# Shaping an antibody against the MIB/HERC2 domain of HECTD1

A tryptophan on a beta strand, with acidic and small polar residues around it, is the most distinctive feature of this site on the MIB/HERC2 domain of HECTD1, a human E3 ubiquitin-protein ligase. The binder was an antibody Fv. All structures and outcomes here were computed, and none was measured.

Target sequence: VRSQVLKYMVPGARVIRGLDWKWRDQDGSPQGEGTVTGELHNGWIDVTWDAGGSNSYRMGAEGKFDLKLAPGY

Starting design: VH: QVQLVQSGAEVKKPGSSVKVSCKASGGTLSIQPVSWVRQAPGQGLEYLGWIIPINGVPKYNEKFKGRVTITADKSTSTAYMELSSLRSEDTAVYYCARDGFSSSYSYGFAYWGQGTMVTVSS VL: DVVMTQSPLSLPVTLGQPASISCRSSQSLLNNDGYSNLYWFQQRPGQSPRRLIYKASDRDSGVPDRFSGSGSGTDFTLKISRVEAEDVGVYYCMQLMRGPYTFGQGTKLEIK

The predicted pose of the binder on its target:
Amino acid sequence: VRSQVLKYMVPGARVIRGLDWKWRDQDGSPQGEGTVTGELHNGWIDVTWDAGGSNSYRMGAEGKFDLKLAPGY
Amino acid sequence: QVQLVQSGAEVKKPGSSVKVSCKASGGTLSIQPVSWVRQAPGQGLEYLGWIIPINGVPKYNEKFKGRVTITADKSTSTAYMELSSLRSEDTAVYYCARDGFSSSYSYGFAYWGQGTMVTVSS
Amino acid sequence: DVVMTQSPLSLPVTLGQPASISCRSSQSLLNNDGYSNLYWFQQRPGQSPRRLIYKASDRDSGVPDRFSGSGSGTDFTLKISRVEAEDVGVYYCMQLMRGPYTFGQGTKLEIK
Repeated sequence: VRSQVLKYMVPGARVIRGLDWKWRDQDGSPQGEGTVTGELHNGWIDVTWDAGGSNSYRMGAEGKFDLKLAPGY
Repeated sequence: QVQLVQSGAEVKKPGSSVKVSCKASGGTLSIQPVSWVRQAPGQGLEYLGWIIPINGVPKYNEKFKGRVTITADKSTSTAYMELSSLRSEDTAVYYCARDGFSSSYSYGFAYWGQGTMVTVSS
Repeated sequence: DVVMTQSPLSLPVTLGQPASISCRSSQSLLNNDGYSNLYWFQQRPGQSPRRLIYKASDRDSGVPDRFSGSGSGTDFTLKISRVEAEDVGVYYCMQLMRGPYTFGQGTKLEIK
């Protein structure tokens, strides 16, 4: 199930925080949407948030999934 | 590779507006942020804001909120920055910058336009 | 805002000698994956800035290996092992960790 989501996590994909999120308000306050800006690498993926700022998030690393596809994607 | 070509130099009066264009060539791009940065003569770089063209929603440096408008036209691969209520301290070279578009690692400001000189004088 | 502080602001260097530029951020730039969200740019006289280094230490394609970046978190260094005439210009560090994105003041490198 989670590996199926990974094929849609490509540059341009819209994302929101997922079930394993532990990164406080990196996605904004209130929490917002971001855009995937790089390819999956070693179980991590890069996101630039609408609220500003960029970071890497686990999408398989440590067995965790920090992101999910935004509604309507 | 991607090249960013900006519109030509402008001379403006205080209180007017300027709109600078930034056209991407040599690639198809809609997903990477396009950022705007300025540099006053002899000064450092100052960030204005950005847009991700595919979603059309810009984000601004709060210092310029209310005076800067950033838009994009995906069909022409062109981003725009408009600065209103111009003052003499807005005299600067305005640059657009963008991430790389390829499937490799792409982190910000990989490509820069040639710059657009905007001179504000009475 | 994250404040980026460069040192020195003026750097006269003898051709062929090493150069070192320091950049300090007011907040940690450490990404969740352990990389630092810190960039270095070169601006030659009369030209647009050019990215040299991303992730604090990774050289862009086409950047000579005499350029190296190091550091993590809040303290970063750009080194040029042997300065060449073409290296004259202003060098900037930048953070993309938090908006608004901010640059250091710049370091003007000159051949003395």

HC and LC mark the antibody's heavy and light chains, each numbered sequentially, and residues without a chain label belong to the target. Initially, LC CDR1 lay against that tryptophan, Trp44, and against Trp23, Asn55 and Ser56, while HC CDR2 covered Thr35 and the stretch from Thr48 to Ala51. Each trial was made from, and compared with, the best design so far, called the reference.

## 1. HC Val57Arg/Tyr105Glu/Tyr107Phe and LC Asp33Arg

HC Val57Arg/Tyr105Glu/Tyr107Phe with LC Asp33Arg scored above the starting design and became the reference. HC Val57 had made no lasting contact, whereas arginine formed a salt bridge with Asp50 and lay against Arg14 despite their like charges. HC Glu105 gave up the tyrosine's hydrogen bond to His41, and HC Phe107 packed against Asp46. LC Arg33 stayed against Trp44 and Ser56 but lost the aspartate's hydrogen bond to Ser56. This trial alone could not divide the credit.

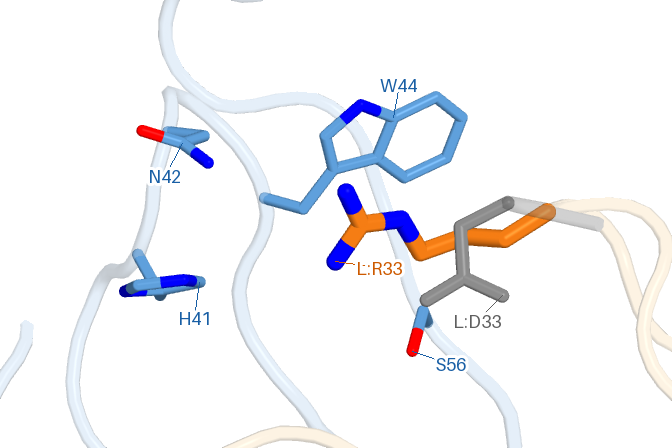
LC Asp33Arg, with the old side chain in gray, the new in orange, and target His41, Asn42, Trp44 and Ser56 in blue. Each close-up shows one of several predicted models, with close polar atoms joined by dashes; the text counts only contacts that most of the models share.

## 2. HC Pro33Arg

HC Pro33Arg scored above the reference and was carried forward. Proline had only grazed Thr37 and Thr48, while arginine reached Ser54 with a hydrogen bond. HC Lys59 and LC Tyr101 also gained hydrogen bonds to the target backbone. A long, positive side chain may have suited this polar face, although the gain need not have come from any particular bond.

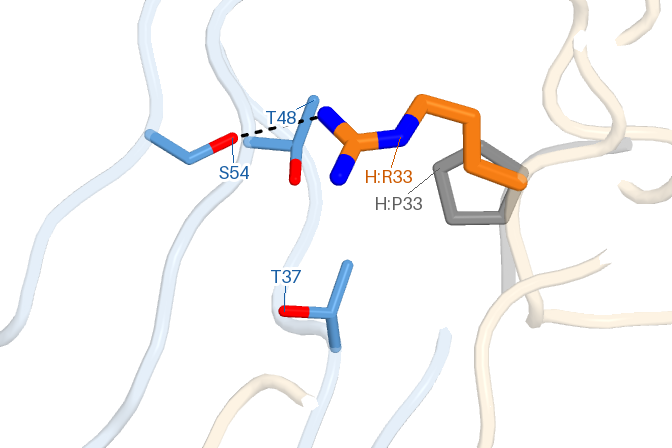
HC Pro33Arg beside target Thr37, Thr48 and Ser54.

## 3. LC Arg98His

With LC Arg98His, the design scored level with the reference, which stayed in place. Arginine had brushed Gly53, and histidine merely brushed Gly52. HC Arg33 exchanged its hydrogen bond to Ser54 for one to Thr48, suggesting that its exact partner mattered little.

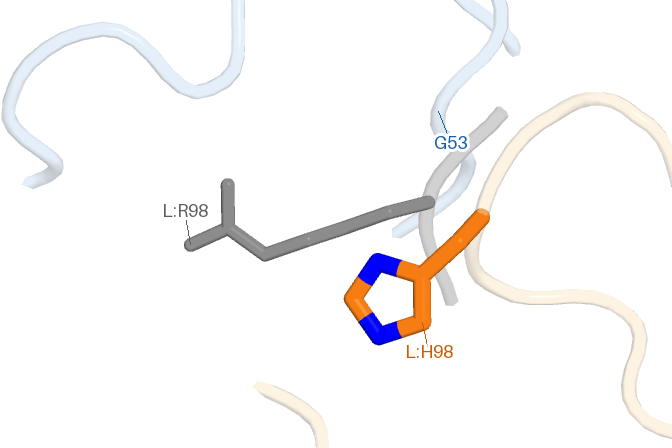
LC Arg98His near target Gly53.

## 4. LC Asn32Phe

LC Asn32Phe scored far below the reference. The asparagine had rested against Trp23 and hydrogen-bonded to Gln26, Asn55 and the backbone of Ser56. The variant could not be placed reliably on the target, so its contacts were unknown. An amide both donates and accepts hydrogen bonds, and losing that ability was the likely cost.

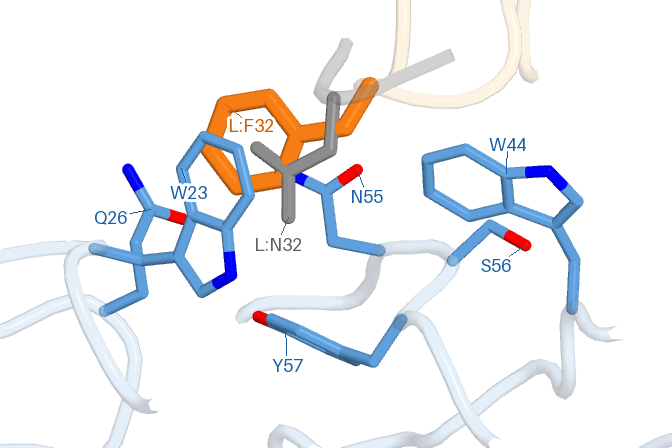
LC Asn32Phe among target Trp23, Gln26, Trp44, Asn55 and Ser56.

## 5. HC Ser104Tyr

The CDR3 substitution HC Ser104Tyr scored about the same as the reference and was not kept. Serine had skimmed Asp46, and the larger tyrosine leaned on His41 in a target loop. The added contact brought no predicted benefit.

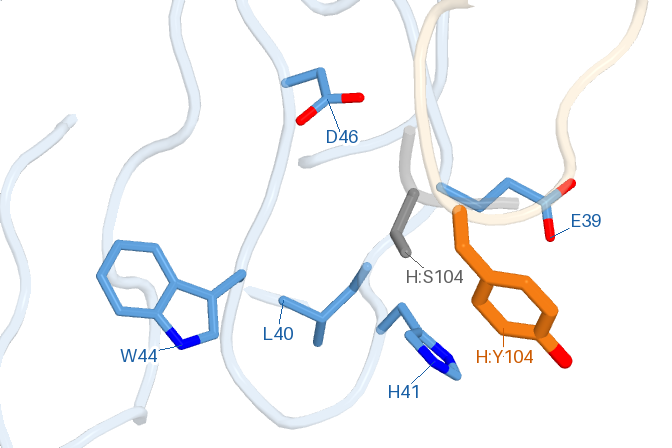
HC Ser104Tyr with target Glu39, His41, Trp44 and Asp46.

## 6. HC Ser103Leu

Next door, HC Ser103Leu scored neither above nor below the reference. Leucine packed against Glu39, which serine had hardly reached, but a hydrocarbon side chain offers little to a carboxylate. Nearby heavy-chain contacts were both gained and lost, and serine stayed.

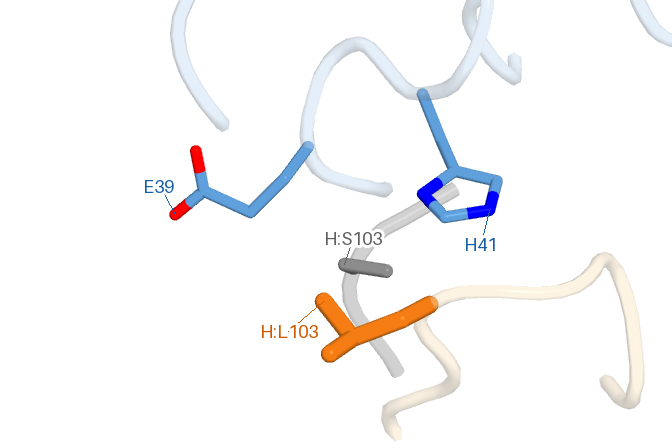
HC Ser103Leu beside target Glu39 and His41.

## 7. HC Ser103Tyr

HC Ser103Tyr also scored on a par with the reference and was set aside. A faint contact with Glu39 became a faint one with His41, while HC Arg57 switched its salt bridge from Asp50 to target Glu33. Small, aliphatic and aromatic residues had now fared alike, suggesting a tolerant position.

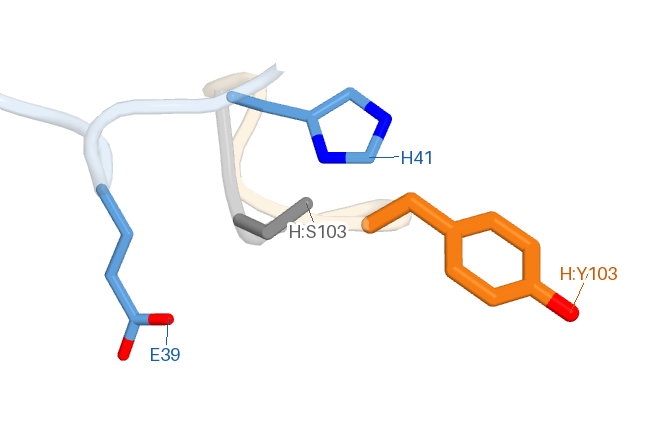
HC Ser103Tyr beside target Glu39 and His41.

## 8. HC Arg33His/Asn55Thr/Phe101Leu and LC Asn31Asp

Together, HC Arg33His/Asn55Thr/Phe101Leu and LC Asn31Asp scored below the reference. HC His33 lay against Thr35 and Thr48 instead of bonding to Ser54, HC Thr55 lost the asparagine's hydrogen bond to Thr35, and HC Leu101 preserved the contact with Pro11. LC Asp31 packed against target Asn55 but brought a negative charge close to Asp46. Repulsion or lost polar contacts could have been responsible, but neither was isolated.

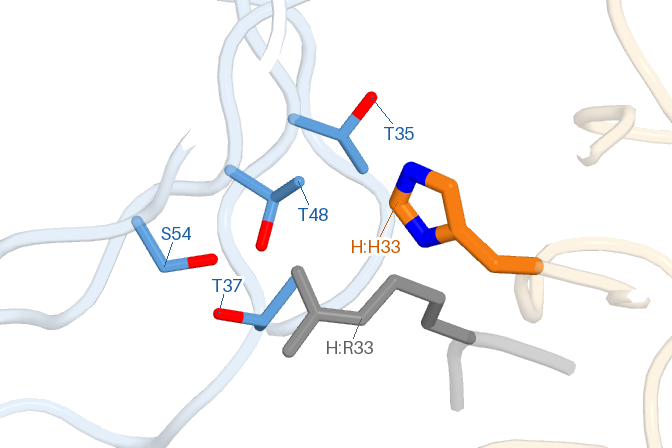
HC Arg33His with target Thr35, Thr37, Thr48 and Ser54.

## 9. LC Met97Arg

The design carrying LC Met97Arg scored below the reference. Both residues made only glancing contact with Gly53, Ser54 and Asn55, and arginine also brushed Gln26. Heavy-chain contacts rearranged, with HC Trp50 leaving Thr48, but the contacts gave no clear explanation for the drop.

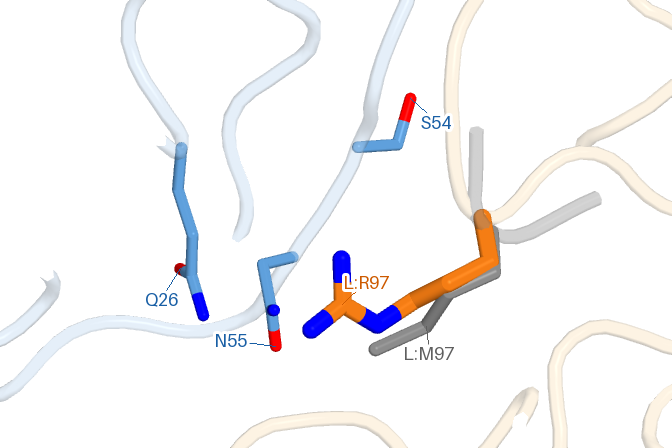
LC Met97Arg near target Gln26, Ser54 and Asn55.

## 10. HC Ile31His

HC Ile31His, in CDR1, scored above the reference and replaced it. Histidine rested on Pro11 just as isoleucine had. The differences lay elsewhere: HC Ile52 moved from Thr35 to Gly12 and Thr37, HC Asn55 gained a hydrogen bond to the backbone of Gly12, and HC Arg33 lost its bond to Ser54. Aromatic rings often stack well on proline, so either that pairing or the resettling of HC CDR2 may have helped.

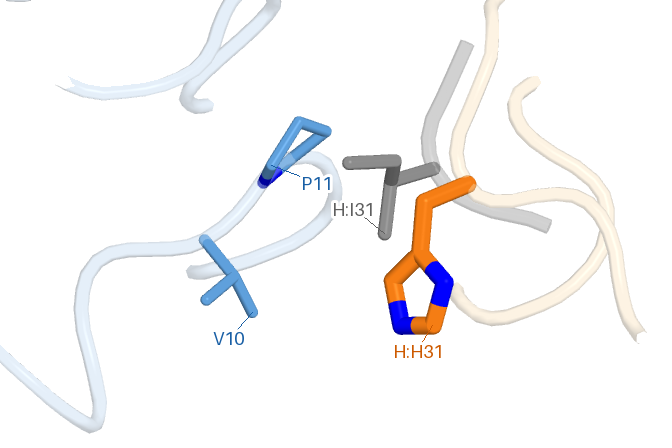
HC Ile31His beside target Val10 and Pro11, with the old binder laid onto the new pose.

## 11. HC His31Val and LC Asn31His/Asn32Leu/Arg33His

Combining HC His31Val with LC Asn31His/Asn32Leu/Arg33His gave a design that scored far below the reference. The antibody shifted, although HC Val31 still met Pro11. LC Leu32 lay against Trp23 and Trp44 without the asparagine's hydrogen bonds, and LC His33 bonded to Trp44 but left Ser56. LC His31 took over bonds to Gln26 and the Ser56 backbone, which did not rescue the design. The result agreed with trial 4, though any of these substitutions could have contributed.

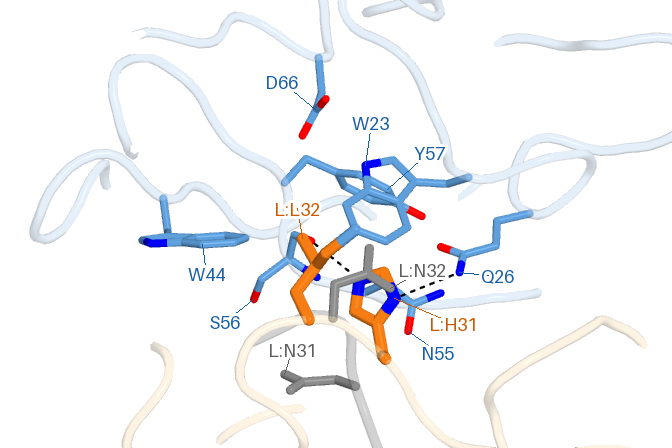
LC Asn31His/Asn32Leu among target Trp23, Gln26, Trp44, Asn55, Ser56 and Tyr57.

## 12. HC Trp50Tyr

HC Trp50Tyr probably scored below the reference and was not adopted. Either ring packed against Thr48, and the variant even gained hydrogen bonds from the HC CDR3 backbone to His41 and Asp46. The contacts did not account for a loss, though tryptophan's broader ring may have covered the strand better.

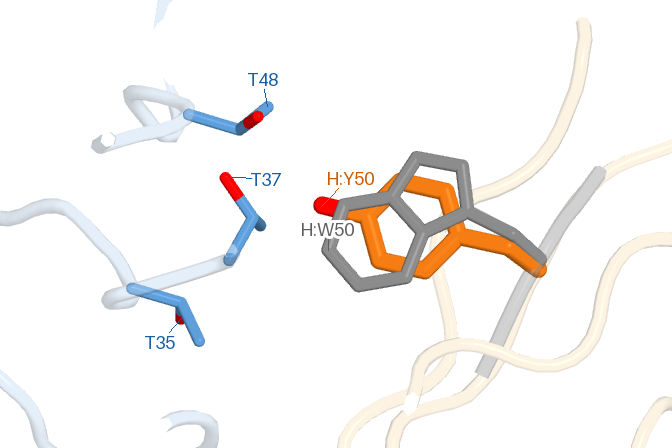
HC Trp50Tyr with target Thr35, Thr37 and Thr48.

## 13. HC Arg33Leu/Ile54Leu/Ser103Glu and LC Met97His

HC Arg33Leu/Ile54Leu/Ser103Glu with LC Met97His scored below the reference. HC Leu33 packed against Thr37 as arginine had, and HC positions 54 and 103 remained peripheral. LC His97 kept the methionine's backbone-to-backbone hydrogen bond with Ser54. Since these contacts hardly changed, charge was a possible cause: removing an arginine and adding a glutamate made the binder more negative opposite a site containing Glu39, Asp46 and Asp50.

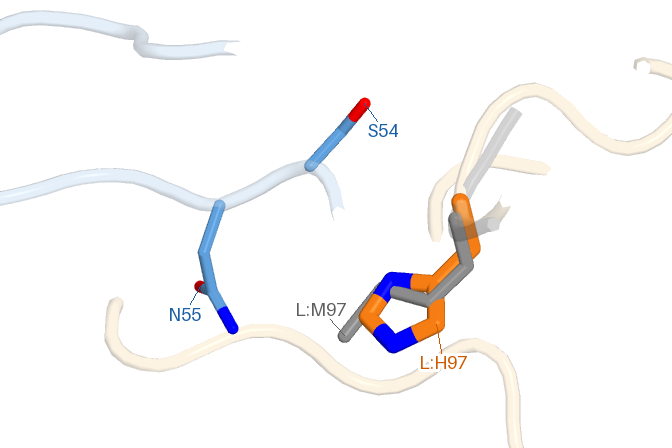
LC Met97His beside target Ser54 and Asn55.

## 14. LC Asn32Gly

With LC Asn32Gly, the design scored far below the reference. The hydrogen bonds to Gln26, Asn55 and Ser56 disappeared, glycine scarcely reached Trp23 and Trp44, and the antibody shifted. Removing the side chain, like enlarging it to phenylalanine, was very costly, which pointed to the missing amide more than to crowding alone.

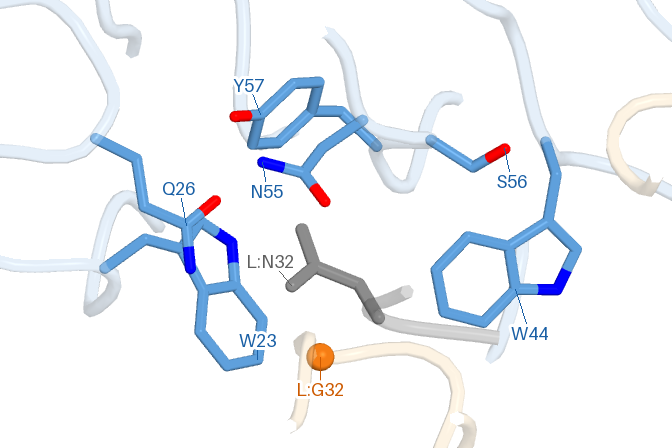
LC Asn32Gly among target Trp23, Gln26, Trp44, Asn55 and Ser56.

## 15. LC Arg33Asp

LC Arg33Asp, a return to the starting residue, scored below the reference. Aspartate kept the packing against Trp44 and Ser56 and regained the hydrogen bond to Ser56, but it sat near Asp46, and the pose moved. Repulsion between the carboxylates plausibly outweighed the recovered bond. This reversal isolated one substitution from trial 1 and supported arginine there, at least in this later background.

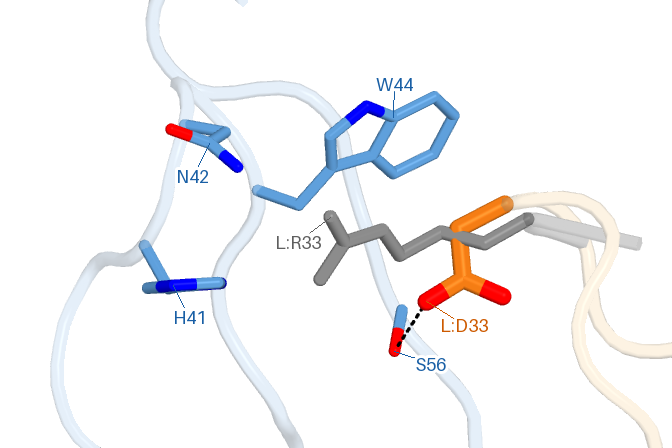
LC Arg33Asp with target His41, Asn42, Trp44 and Ser56.

## The resulting design

The best design came from trial 10 and scored far above the start, with a confidently predicted interface. It carried HC Ile31His/Pro33Arg/Val57Arg/Tyr105Glu/Tyr107Phe and LC Asp33Arg.

Final design: VH: QVQLVQSGAEVKKPGSSVKVSCKASGGTLSHQRVSWVRQAPGQGLEYLGWIIPINGRPKYNEKFKGRVTITADKSTSTAYMELSSLRSEDTAVYYCARDGFSSSESFGFAYWGQGTMVTVSS VL: DVVMTQSPLSLPVTLGQPASISCRSSQSLLNNRGYSNLYWFQQRPGQSPRRLIYKASDRDSGVPDRFSGSGSGTDFTLKISRVEAEDVGVYYCMQLMRGPYTFGQGTKLEIK

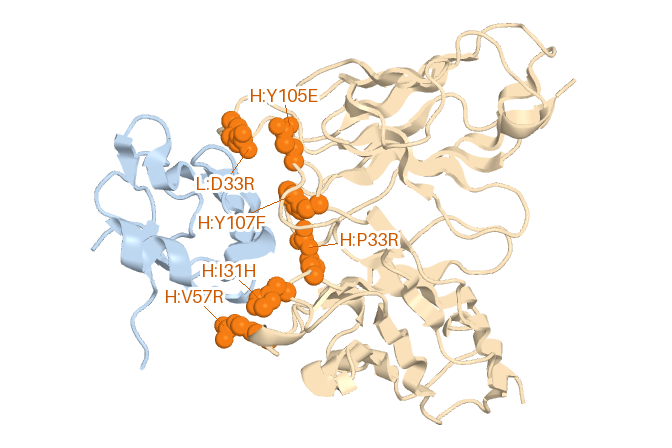
The final complex, with the target in pale blue, the binder in pale orange, and side chains that differ from the start as orange spheres.

## What this target wants from a binder

Above all, the predictions favored asparagine at LC 32, seated against Trp23 and hydrogen-bonded to Gln26, Asn55 and Ser56. They also favored arginine over aspartate at LC 33 beside Trp44, arginine at HC 33 over Thr37, histidine at HC 31 against Pro11 and, less certainly, tryptophan at HC 50 on Thr48. HC Arg57 supplied a modelled salt bridge to Asp50, although it was never tested alone, and LC CDR3 paired its backbone with those of Gly52 and Ser54.

Larger side chains at HC 103 and 104 earned nothing. The predictions argued against replacing the LC 32 amide, putting arginine at LC 97, or bringing an acidic LC CDR1 residue close to Asp46, even when it offered an extra hydrogen bond.